# Fitting a helical minibinder to a charged enzyme surface

A surface crowded with charged and polar side chains is comfortable in water. To cover it, a binder has to replace the hydrogen bonds that water supplied, accommodate the charges and find whatever nonpolar surface is available. That is the problem posed by this largely helical site on 2-C-methyl-D-erythritol 2,4-cyclodiphosphate synthase from Xanthomonas oryzae pv. oryzae.

Target sequence: MSFNFRIGQGYDVHAFGPGEHVMLGGVRVAHSHGVLAHSDGDVVLHALCDAMLGALALGDIGRHFPPSDERWKDADSAQFLQHCDGLLRERGWRVGNADITVICERPKVGPHAVAMRERIAGLLAIELDAVSVKATTSEQLGFTGRGEGIAAQAAVLLGRIAA

The starting minibinder has 85 residues and meets the site mainly through its first two helices: RRRREEGLRLARIFEDNAERPIEFLARGKYVRAAELAFADLVSFYERLIEEPEAKAVFRRLRDEFSRRFAAVLAEVLERLRRARQ

All structures here, and the effects of every sequence change, are computed rather than measured. Each step makes one substitution in the template, meaning the best binder so far.

## Step 1: R47E

The R47E mutant looks like a step backward in the predictions. In helix 2, R47 rests against target A75 and hydrogen-bonds to target Q79. Glutamate yields no reliable pose, though repulsion from nearby target E70 and D74 is a plausible cause. The template keeps R47.

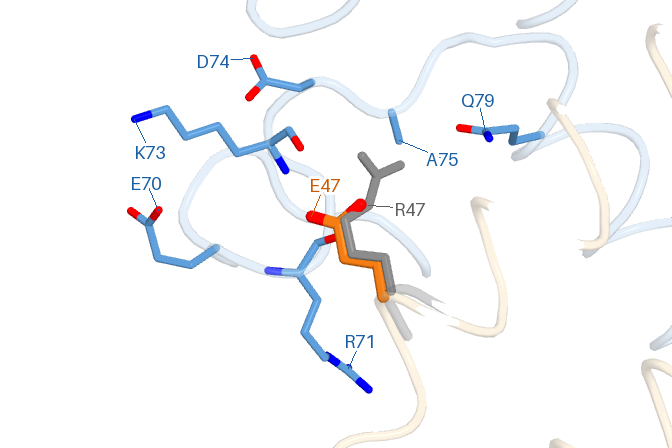
R47E laid onto the earlier design's pose, with the old side chain gray, the new one orange, and target E70, R71, K73, D74, A75 and Q79 blue. Only one of the repeated predictions is pictured each time, with dashes for its possible hydrogen bonds; only those that persist from model to model count as bonds in the text.

## Step 2: Y30R

When Y30R is introduced, the predicted complex is weaker. Y30 sits in a binder loop and leans on target L128. The arginine variant cannot be placed with confidence, so its contacts offer no explanation, but having target E118 and E127 nearby is evidently not enough to favor it. The substitution is dropped.

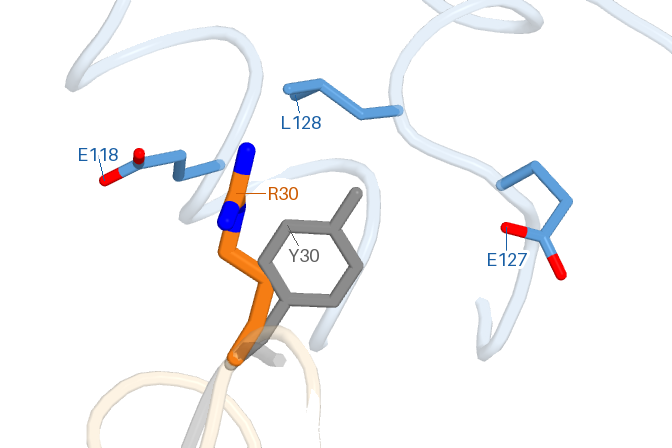
Y30R with target E118, E127 and L128.

## Step 3: L41R

Following L41R, the complex shows impaired predicted binding. L41, in helix 2, lies against target Q82 and makes a backbone hydrogen bond to it. With arginine the pose becomes uncertain, perhaps because a long, charged side chain is hard to accommodate here. L41 stays.

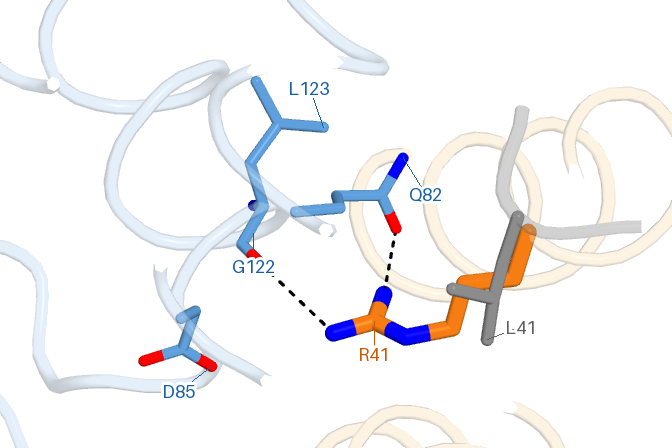
L41R with target Q82, D85, G122 and L123.

## Step 4: Y30S

Computed against the template, Y30S comes out strongly positive for binding. The loop gives up tyrosine's contact with target L128, and serine only grazes target E118. Meanwhile, binder R27 gains a hydrogen bond to the backbone of target A125. A small residue may let the end of helix 1 settle in a way that neither tyrosine nor arginine allows. Y30S joins the template.

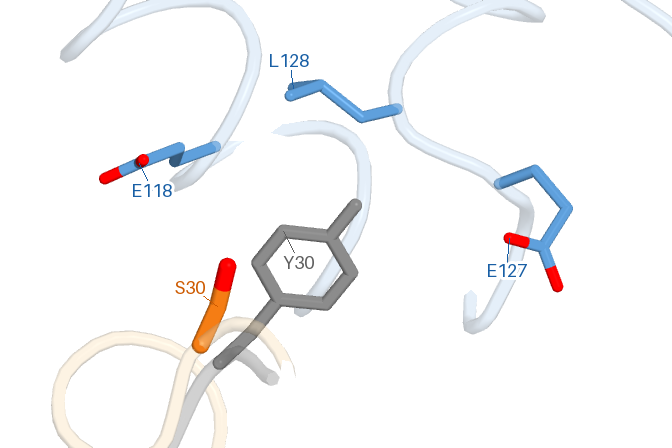
Y30S with target E118, E127 and L128.

## Step 5: F24W

What F24W does, basically, is sharply reduce predicted binding. F24, in helix 1, covers target A121, G122 and A125, residues small enough to let a flat ring approach the backbone. Tryptophan gives no dependable pose; its larger ring may not fit this patch. The template retains F24.

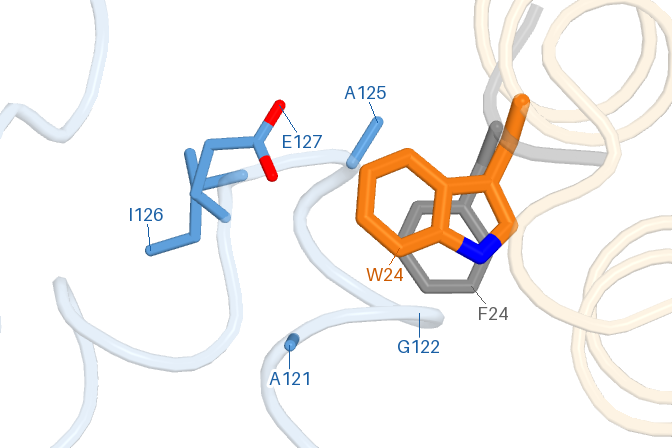
F24W with target A121, G122, A125, I126 and E127.

## Step 6: F44L

Honestly, the modelled F44L mutant looks like a setback. F44, in helix 2, nestles against target W72, Q79 and H83. Leucine keeps those neighbors and adds target Q82, while binder R47 picks up target A75. However, backbone-mediated hydrogen bonds disappear between binder R27 and target A125, and between binder D40 and target Q79. The aromatic ring may seat the whole binder better, and F44 stays.

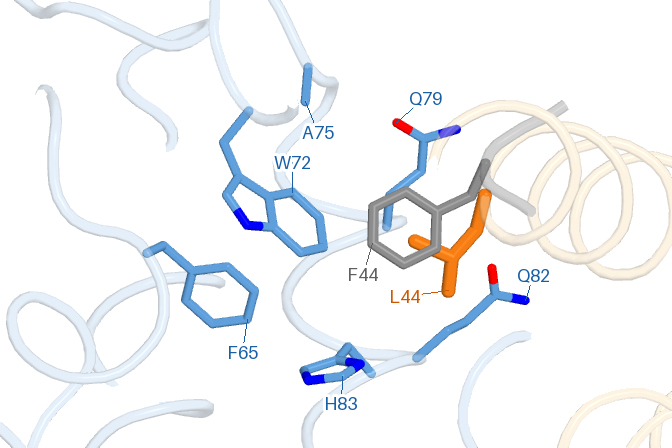
F44L with target F65, W72, A75, Q79, Q82 and H83.

## Step 7: L48E

With L48E introduced, the complex is predicted to be much weaker. L48, in helix 2, presses against target R71 and W72. Glutamate hardly reaches R71, and binder D40 loses its backbone hydrogen bond to target Q79. Despite the arginine's charge, this spot seems to reward nonpolar packing. The template is unchanged.

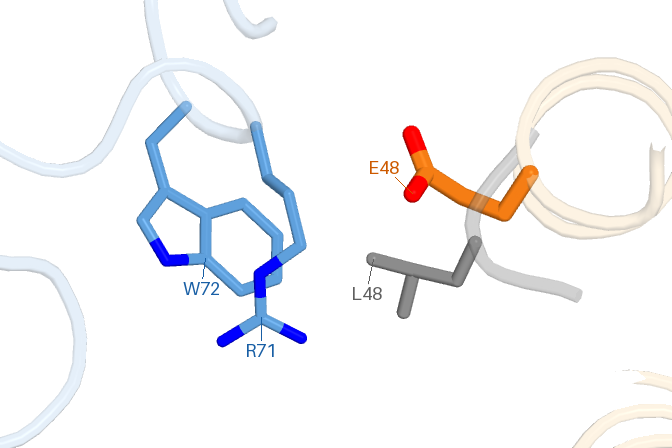
L48E with target R71 and W72.

## Step 8: S43K

Following S43K, modelled binding is severely impaired. S43, in helix 2, hydrogen-bonds to target Q79. Lysine merely brushes target D76 and Q79, forming no salt bridge in return. A short hydroxyl group probably matches the distance to Q79 better than a long, flexible chain. S43 is kept.

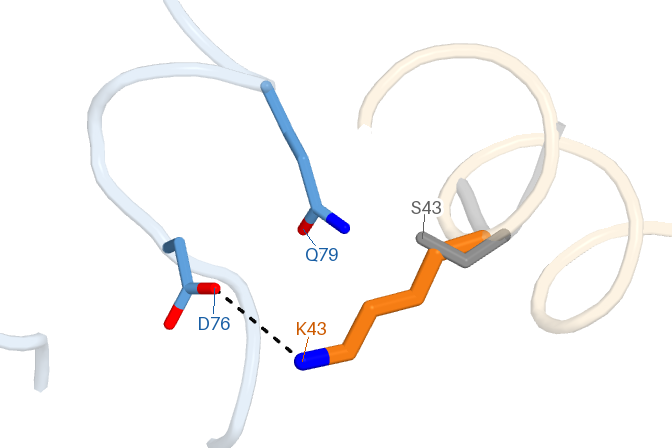
S43K with target D76 and Q79.

## Step 9: N17Q

Compared with the template, N17Q has a positive computed effect on binding. In helix 1, N17 scarcely reaches target G86. Glutamine, longer by a methylene, hydrogen-bonds to target D85 and the backbone of target Q82, and lies against D85 and G86. The extra reach likely brings the amide to its partners.

Elsewhere, binder I13 gains contact with target E90, and binder R27 hydrogen-bonds to the backbone of target I126. There are apparent costs: binder R20 loses its salt bridge to target D85, and binder R9 approaches the like-charged target R91. N17Q is carried forward.

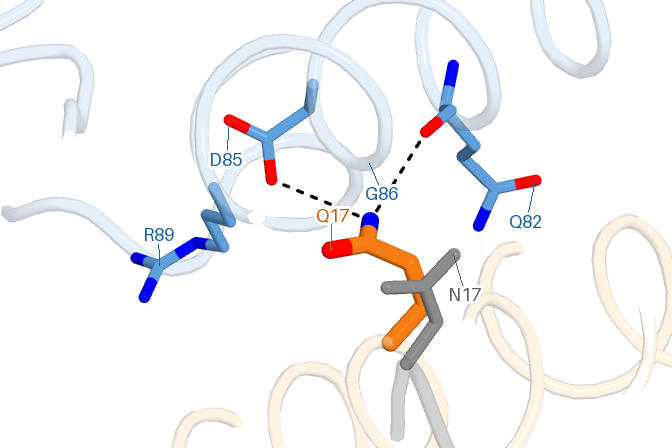
N17Q with target Q82, D85, G86 and R89.

## Step 10: F24T

In essence, F24T reduces expected binding. Threonine hydrogen-bonds to the backbone of target G122 but gives up the ring's coverage of target A121 and A125. Helix 1 gains contacts through Q17, R20 and E23, while binder A37 loses target L123 and binder L41 loses its backbone hydrogen bond to target Q82. Taken with F24W, this suggests that phenylalanine's size and shape suit the patch. F24 remains.

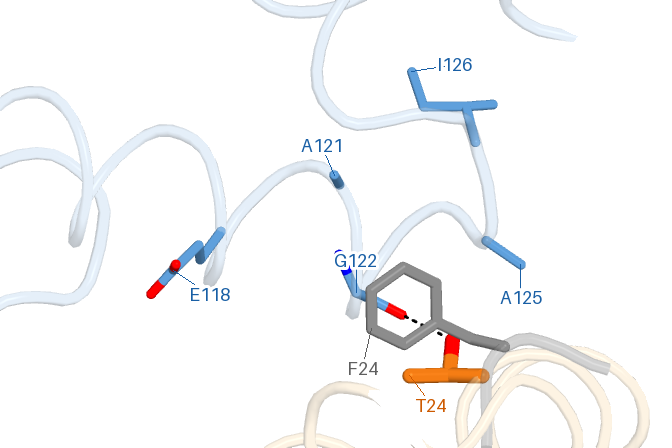
F24T with target E118, A121, G122, A125 and I126.

## Step 11: L36E

Honestly, the L36E mutant looks like a wash in the predictions. L36, in helix 2, lies along target R119, and glutamate forms a salt bridge with it instead. Arginine offers both a hydrocarbon stem and a charged tip, and here the two may be worth about the same. The template keeps L36.

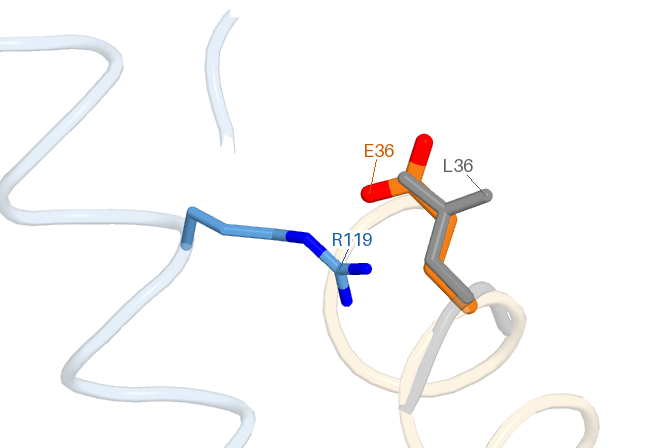
L36E with target R119.

## Step 12: E15R

When E15R is introduced, predicted binding is essentially no different. Neither side chain at this helix 1 position makes lasting contact with the target, which probably explains why reversing the charge matters so little. E15 stays.

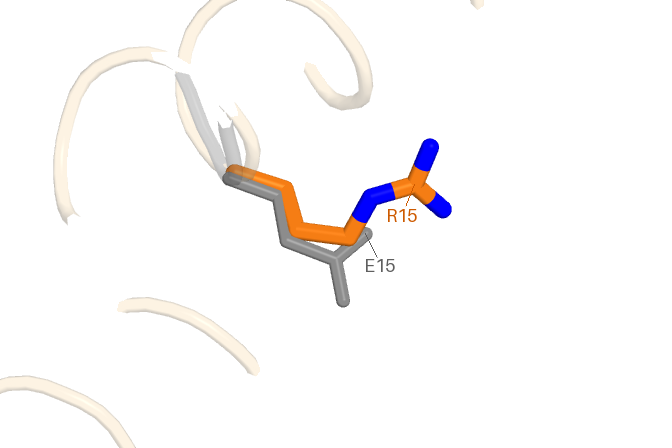
E15R, with no target residue close enough to draw.

## Step 13: S43L

Following S43L, the complex shows poorer computed binding. Leucine's side chain cannot replace serine's hydrogen bond to target Q79 and only skims that residue. As with lysine, the lost bond, the added bulk or both could be responsible. The template retains S43.

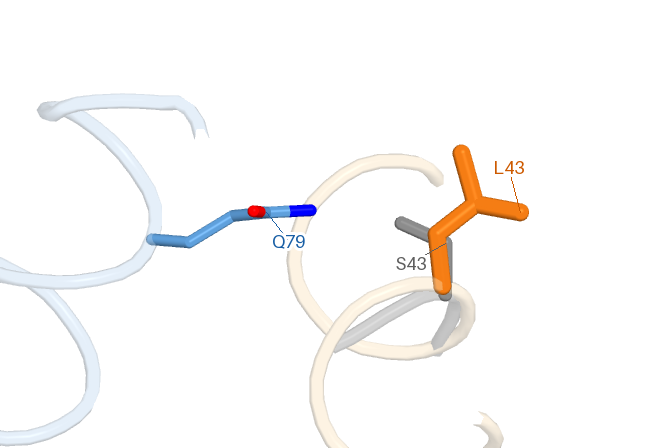
S43L with target Q79.

## Step 14: L48Q

Computed against the template, L48Q is negative for binding. Glutamine preserves leucine's contacts with target R71 and W72 and adds a hydrogen bond to the R71 backbone, so the contacts alone do not explain the loss. The cost of taking a polar group out of water would fit both this result and L48E. L48 remains.

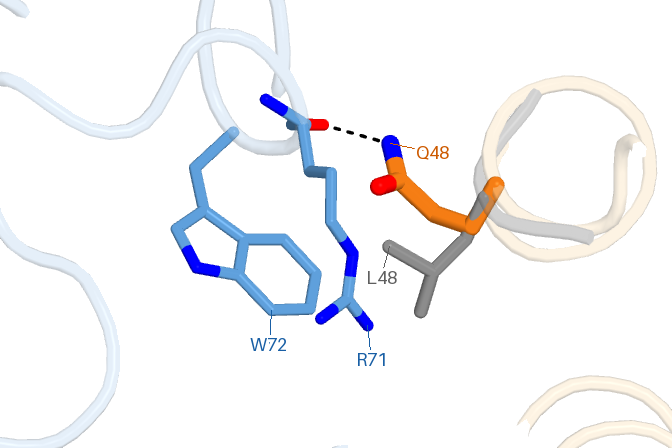
L48Q with target R71 and W72.

## Step 15: L41Y

What L41Y does is cut predicted binding substantially. Tyrosine keeps leucine's contacts with target Q82, but binder Q17 loses its hydrogen bonds to target Q82 and D85, even as binder R20 regains its salt bridge to D85. Tyrosine, like arginine earlier, may be too large here, in this case disturbing a residue on the neighboring helix. L41 is kept.

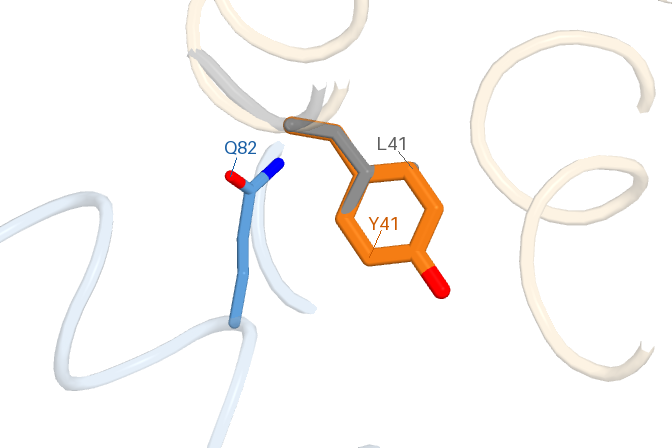
L41Y with target Q82.

## Step 16: F44A

The modelled F44A mutant looks like a step backward. Alanine still touches target Q79 but no longer reaches target W72 or H83. Binder S43 also loses its hydrogen bond to Q79, and binder Y45 its packing against H83. As F44L suggested, the ring seems to support contacts beyond its own. F44 stays.

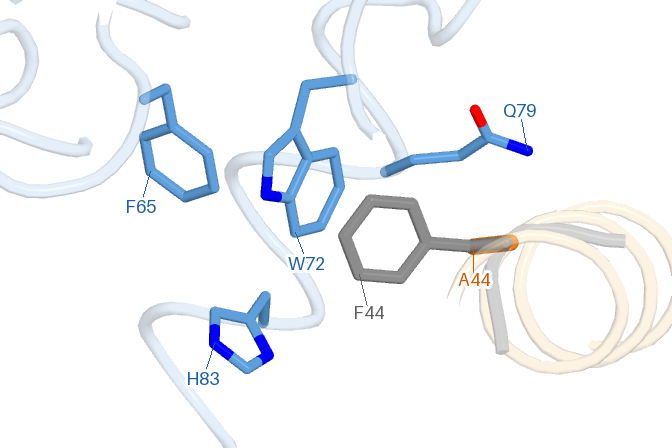
F44A with target F65, W72, Q79 and H83.

## Step 17: P21T

When P21T is introduced, the predicted complex is tighter. P21, in helix 1, has no persistent target contact, and threonine only just reaches target A125. The larger changes lie elsewhere: binder R9 settles against target E90, and binder D16 forms a salt bridge with target R89. In exchange, binder R20 leaves target A125, and binder R27 and L41 lose backbone-mediated hydrogen bonds with target I126 and Q82, respectively.

Proline lacks the backbone NH that a regular helix needs, so replacing it may change how helix 1 lies along the target. P21T enters the template.

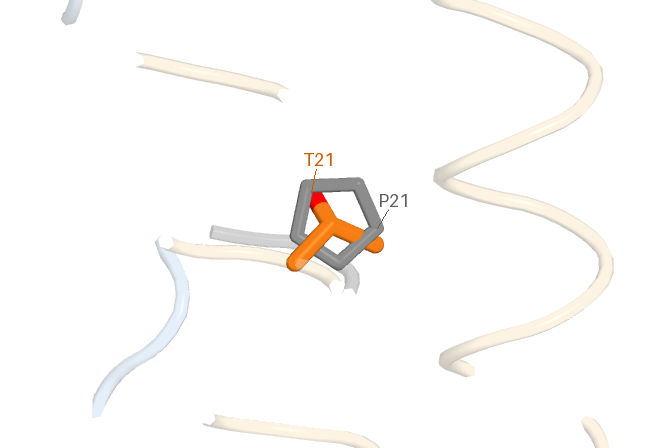
P21T, with no target residue close enough to draw.

## Step 18: E50D

Following E50D, computed binding is about unchanged. Neither acid at this binder loop position engages the target consistently, so shortening the side chain presumably has little to disturb. The template keeps E50.

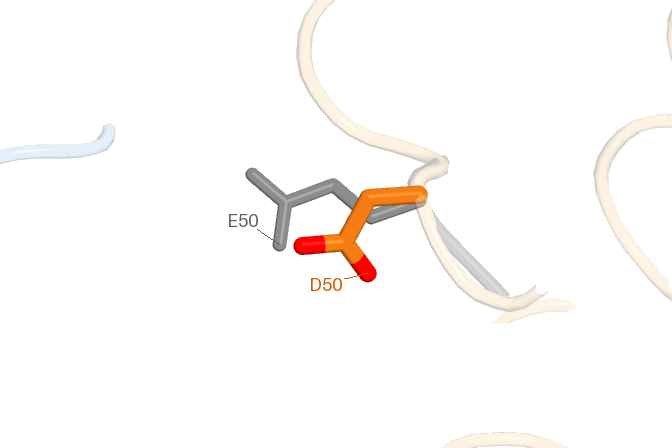
E50D, with no target residue close enough to draw.

## The final design

The best design carries N17Q, P21T and Y30S. It is predicted to bind far better than the start, with a confidently modelled interface.

Final sequence: RRRREEGLRLARIFEDQAERTIEFLARGKSVRAAELAFADLVSFYERLIEEPEAKAVFRRLRDEFSRRFAAVLAEVLERLRRARQ

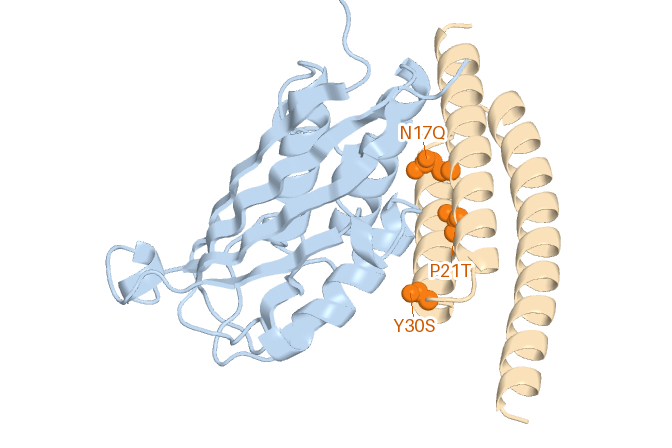
The whole final complex, with the target pale blue, the binder pale orange and the side chains that differ from the start as orange spheres.

## What this target wants from a binder

The predictions favor nonpolar side chains of closely matched size. Phenylalanine suits binder position 24, over target A121, G122 and A125, and position 44, against target W72 and H83. Leucine suits position 41, beside target Q82, and position 48, against target R71 and W72.

Among polar residues, they favor appropriate reach: glutamine at binder position 17 for target Q82 and D85, and serine at 43 for target Q79. Arginine is preferred to glutamate at 47, where it ends up paired with target D74. Further modelled salt bridges join binder R9 to target E90, binder D16 to target R89, binder R27 and K29 to target E127, and binder D40 to target R119, although no substitution tests these directly.

Positions with little direct contact can matter too, probably by shaping the binder: the predictions favor a small residue at 30 and threonine over proline at 21. Positions 15, 36 and 50 tolerate the substitutions tried.

The changes to avoid, by these predictions, are extra bulk at 41 or 43, polar groups at 48, smaller side chains at 44, and a larger ring or a small polar residue at 24. A nearby opposite charge on the target is not, by itself, a reason to add a charge to the binder.